# Fitting a nanobody to an acidic patch on a DUF302 protein

How does a binder grip a surface crowded with carboxylates? Charged groups are costly to pull away from water, so an interface must repay them with polar partners or find nonpolar surface between them. This site, on a DUF302 domain-containing protein from Acidilobus, mixes acidic strands and loops with two arginines, a tyrosine and a few valines.

Target sequence: MKKIAAEAREVVKEIRDLGYRCSEPEDVGDCLESYVELDDNVVRLVFLQPRYTDLILVKLTDEVSGCEEAIYSPRGLYVLANNPREAADAIISKAKMLIAKPRSGPS

Starting nanobody: QVQLQESGGGLVQPGGSLRLSCAASGFTISGRFLRWYRQAPGEEREFVAFIAARTGTTNYADSVKGRFTISRDNGKNTLYLQMNSLKPEDTAVYFCVAEDPAGVRSWGQGTQVTVSS

Residues are numbered sequentially along each chain, not by an antibody scheme. Every structure and every effect on binding here came from computation, with nothing measured. Each variant was compared with the baseline, the best design up to that point.

## F33->M

F33->M sent predicted affinity sharply down. In CDR1, the phenylalanine had rested against the target's R21, C22, S23 and E37, and the variant could not be placed reliably. A flexible methionine probably cannot cover that patch as a flat ring does.

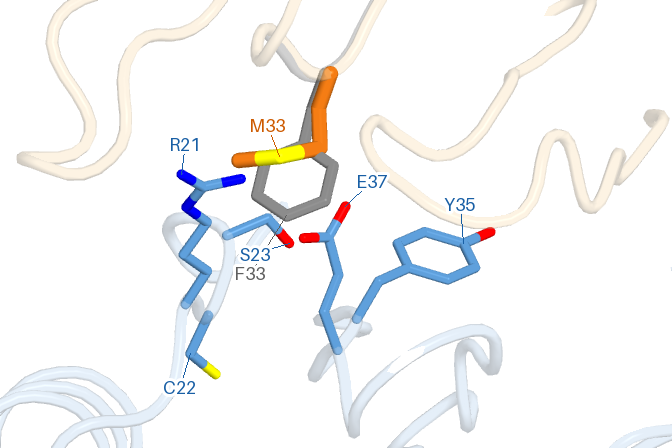
F33->M laid onto the earlier pose near target R21, C22, S23 and E37, with the old side chain gray, the new one orange and target residues blue. These views use one predicted model apiece and draw its polar contacts as dashes; the discussion ignores those that don't recur across predictions.

## F50->L

Introduced into CDR2, F50->L was a setback for predicted binding. The phenylalanine had leaned on the target's Y35, while leucine left the binding mode uncertain. Hydrophobicity alone was apparently not enough.

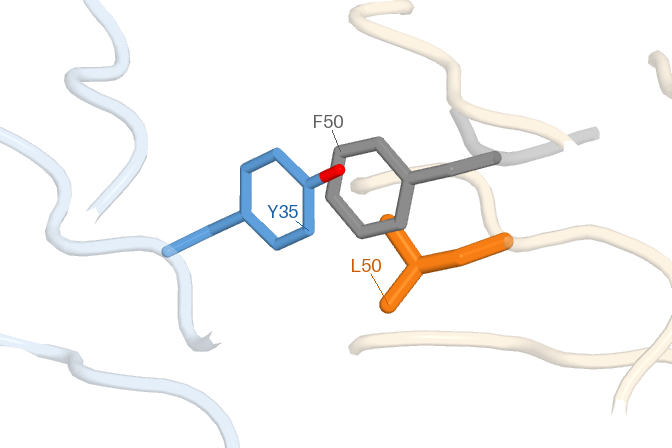
F50->L beside target Y35.

## F50->M and N59->I

Compared with the baseline, F50->M with N59->I produced looser predicted binding. These CDR2 mutations removed both the ring against target Y35 and the amide that hydrogen-bonded to it and touched V64. No dependable pose emerged, and either mutation could have been responsible.

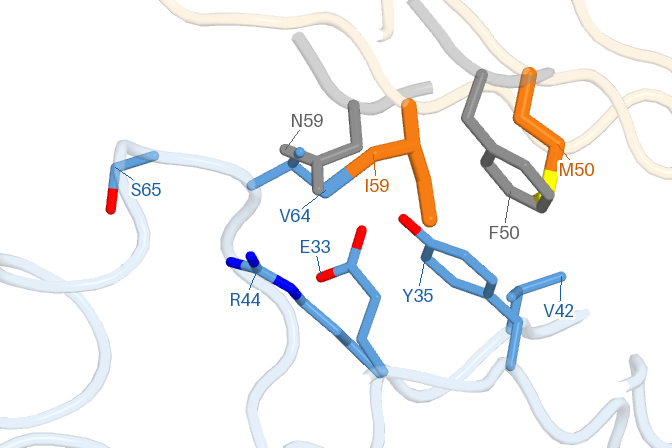
F50->M and N59->I near target E33, Y35, V42 and V64.

## R35->A

The R35->A variant was modelled to bind far less tightly than the baseline. This CDR1 arginine had only grazed the target's S23, E24 and E26, yet the alanine version had no reliable pose. Such light contacts do not explain so large a loss.

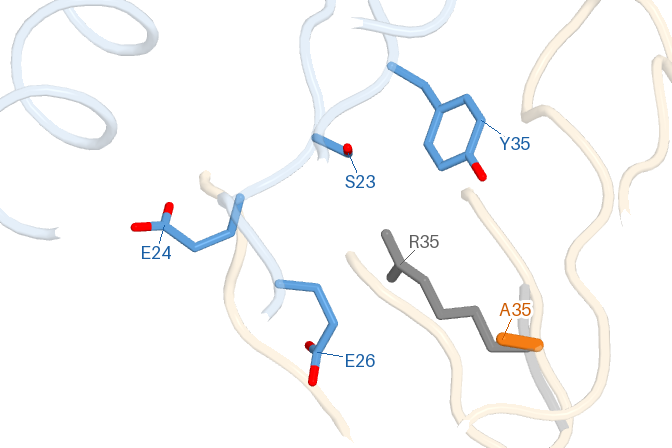
R35->A laid onto the earlier pose near target S23, E24 and E26.

## T28->S and T57->I

T28->S with T57->I was expected to leave binding about unchanged. Binder position 28, in CDR1, made no lasting contact with either side chain. In CDR2, isoleucine touched the target's V42 just as threonine had, while the binder's F33 lost touch with target R21. The baseline stayed as it was.

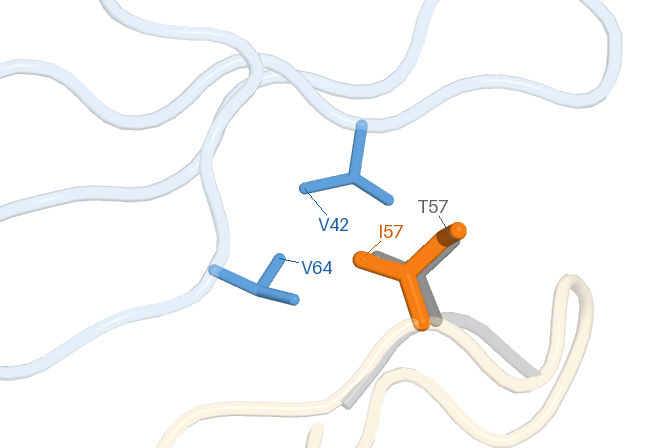
T57->I beside target V42 and V64.

## N59->R and R105->D

With N59->R and R105->D, the computed grip was weaker than the baseline's. The asparagine had met target Y35 and V64, and R105, in CDR3, had formed a salt bridge with target E26. Aspartate might be repelled there, but the pose was uncertain and the two effects could not be separated.

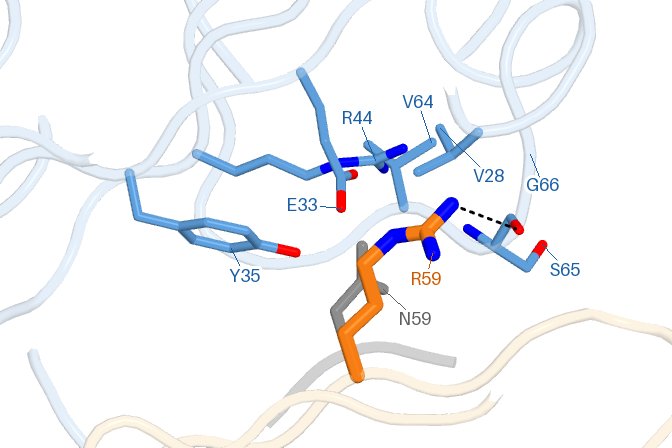
N59->R near target V28, E33, Y35 and V64.

## F50->P

For F50->P, predicted affinity fell steeply. The aromatic contact with target Y35 was removed, and no convincing complex formed. Proline may also have distorted the binder's strand, since it lacks a backbone NH.

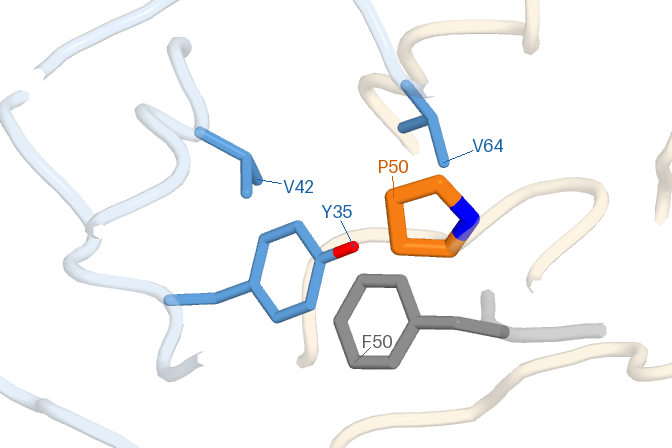
F50->P near target Y35, V42 and V64.

## N59->E

N59->E was a major setback for modelled binding. Asparagine had hydrogen-bonded to target Y35, whereas the glutamate variant found no settled position. A longer, negative side chain plausibly fits poorly so close to the target's E33.

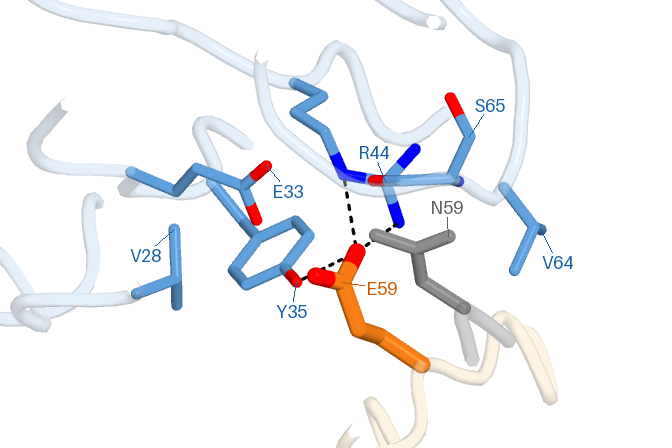
N59->E near target E33, Y35, R44 and V64.

## P101->R

P101->R in CDR3 produced roughly equivalent predicted binding and was not kept. The proline's backbone had hydrogen-bonded to target R16. Arginine instead lay against target R21, where added contact may have been offset by two neighboring positive charges.

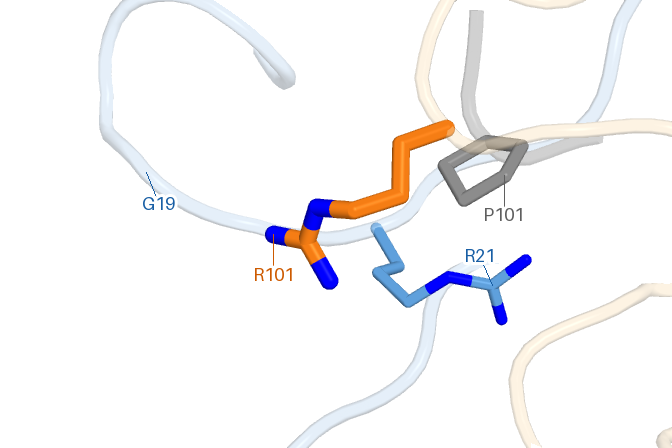
P101->R near target G19 and R21.

## F33->Q

The F33->Q variant was predicted to bind much less tightly. It gave up the ring spanning target R21, C22, S23 and E37, and its pose was unreliable. Polar glutamine had now failed where nonpolar methionine did, suggesting that the ring's shape mattered.

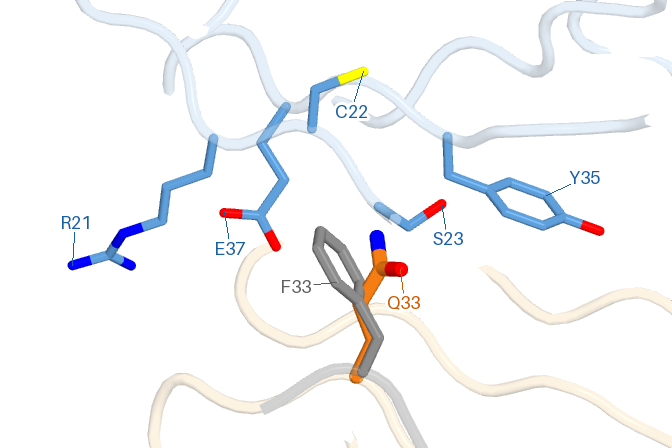
F33->Q laid onto the earlier pose near target R21, C22, S23 and E37.

## R35->W

R35->W was expected to leave binding essentially unchanged and was not adopted. Tryptophan settled against target S23, which arginine had only brushed, but the binder's P101 and A102 lost their backbone hydrogen bonds to target R16. Set beside the alanine result, this suggests that position 35 needed bulk more than charge.

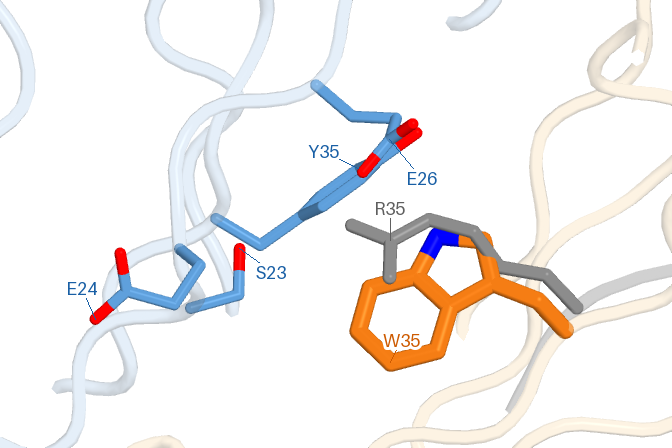
R35->W near target S23, E24 and E26.

## A52->I

In the A52->I variant, the computed grip was far stronger. This CDR2 alanine had hardly reached the target's E37, while isoleucine nestled against Y35 and V42. The binder's F50 also gained contact with target S23, although F33 lost R21.

The branched side chain probably filled a gap over one of the site's few nonpolar patches. This variant became the baseline.

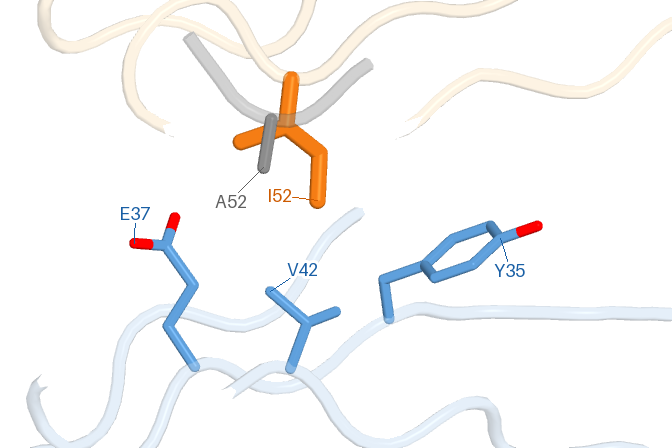
A52->I near target Y35, E37 and V42.

## N59->Y

N59->Y drove predicted affinity far down. In the new baseline, asparagine hydrogen-bonded to both E33 and Y35 of the target and touched V64. Tyrosine yielded no trustworthy pose, perhaps because its ring was too large for the space.

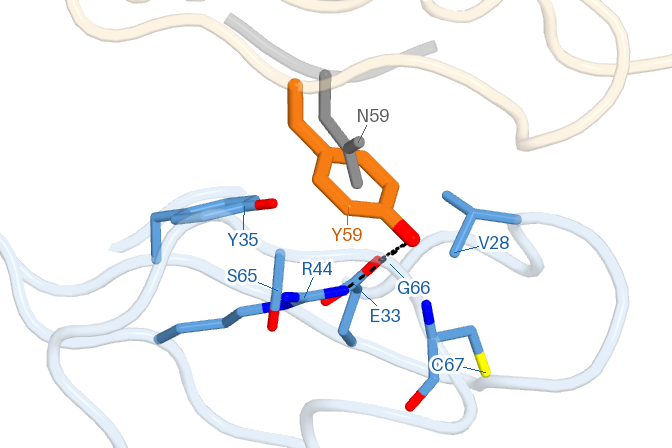
N59->Y near target V28, E33, Y35 and R44.

## P101->D

P101->D was a neutral change for predicted binding and was left behind. Proline now only skimmed the target's R16 and R21, whereas aspartate formed a salt bridge with R21 and a backbone hydrogen bond to R16. With neither charge helping at position 101, these interactions may have been too exposed to water to count for much.

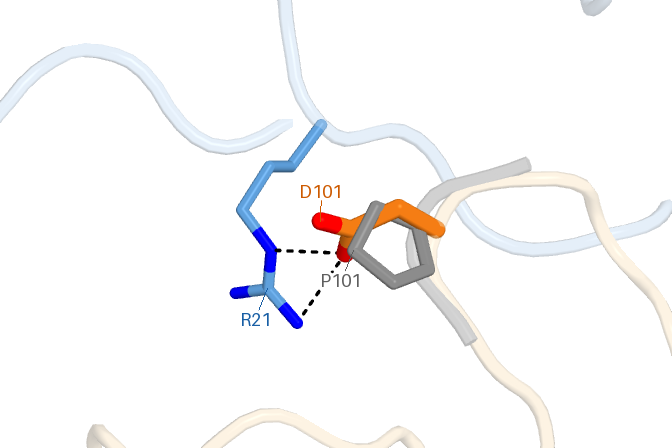
P101->D beside target R21.

## R105->F

Relative to the baseline, R105->F produced tighter modelled binding. The salt bridge to target E26 gave way to a ring lying against E24. The binder's framework Y37 gained close contact with E26 and its F33 regained R21, though its E99 came near the like-charged E24.

Glutamate has a nonpolar stem, and covering it may have been worth more than the charge pair. The mutation joined A52->I in the baseline.

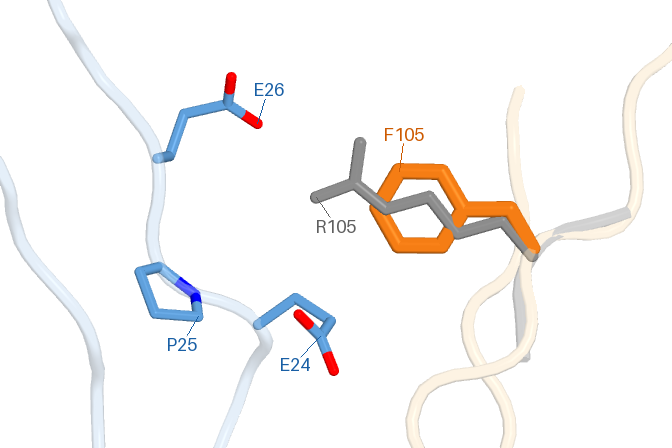
R105->F near target E24, P25 and E26.

## T57->I and N59->S

The variant with T57->I and N59->S was predicted to bind more tightly than the baseline. Threonine had by then been touching target Y35, and isoleucine reached both Y35 and V42. Serine kept the asparagine's hydrogen bond to target E33 but traded the one to Y35 for simple contact. The binder's framework D62 gained a backbone hydrogen bond with target V28, while its Y37 lost the close packing with E26.

A small polar residue at 59 may have left room for a snugger fit. However, neither mutation was tested alone, and T57->I had appeared earlier in a neutral pair. Both were carried forward.

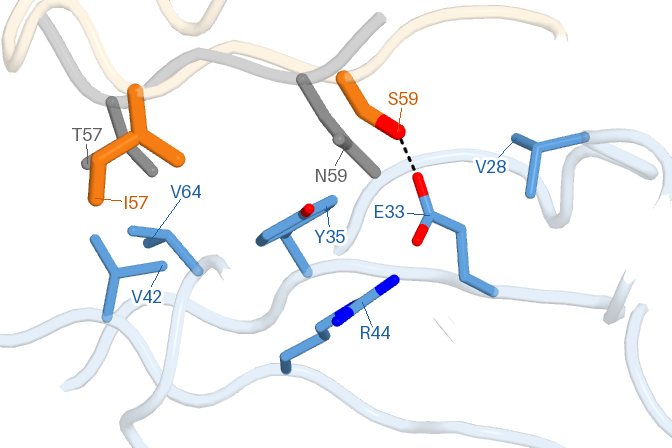
T57->I and N59->S near target V28, E33, Y35 and V42.

## R32->Y and P101->D

R32->Y with P101->D was expected to leave binding about the same. At CDR1 position 32, tyrosine only brushed target R21, as arginine had. Aspartate made fuller contact with R21 than proline did, this time without a salt bridge. Neither mutation was kept.

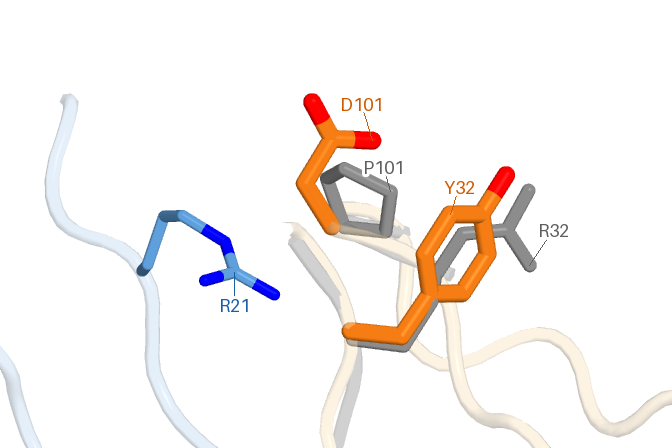
R32->Y and P101->D beside target R21.

## The resulting design

The best design carried A52->I, T57->I, N59->S and R105->F. Its interface was modelled with confidence, and its predicted binding was far better than that of the starting nanobody.

Final sequence: QVQLQESGGGLVQPGGSLRLSCAASGFTISGRFLRWYRQAPGEEREFVAFIIARTGITSYADSVKGRFTISRDNGKNTLYLQMNSLKPEDTAVYFCVAEDPAGVFSWGQGTQVTVSS

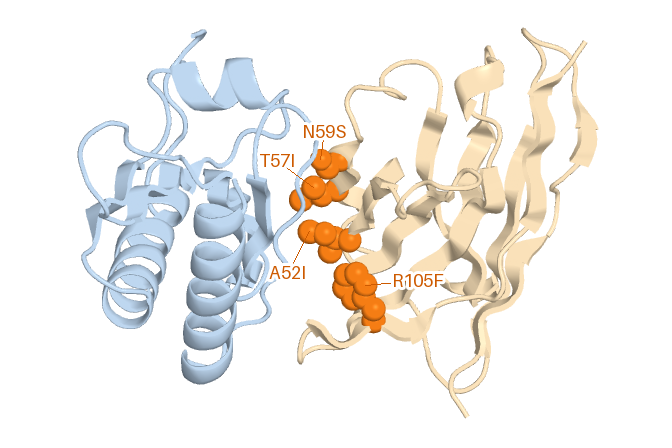
The whole final complex, with the target pale blue, the binder pale orange and side chains that differ from the start as orange spheres.

## What this target wants

The predictions favored nonpolar coverage of the target's Y35 and V42, supplied by the binder's F50, I52 and, less certainly, I57. They also favored aromatic rings at binder position 33, over target R21 to S23 and E37, and at 105, against target E24.

Binder position 35 appeared to need a large side chain, and its arginine finally formed a salt bridge with target E26. Position 59 did best with a small polar residue able to hydrogen-bond to target E33. Around these, the binder's R54 paired with target E37, its E99 with R16 and its Y37 with E26, though none of the three was varied.

The predictions argued against removing the rings at binder positions 33 and 50, shrinking 35, or placing a large or charged residue at 59. Adding either charge at 101 brought no gain. On this acidic site, the modelled improvements came with better-fitting side chains, and none involved adding a charged residue.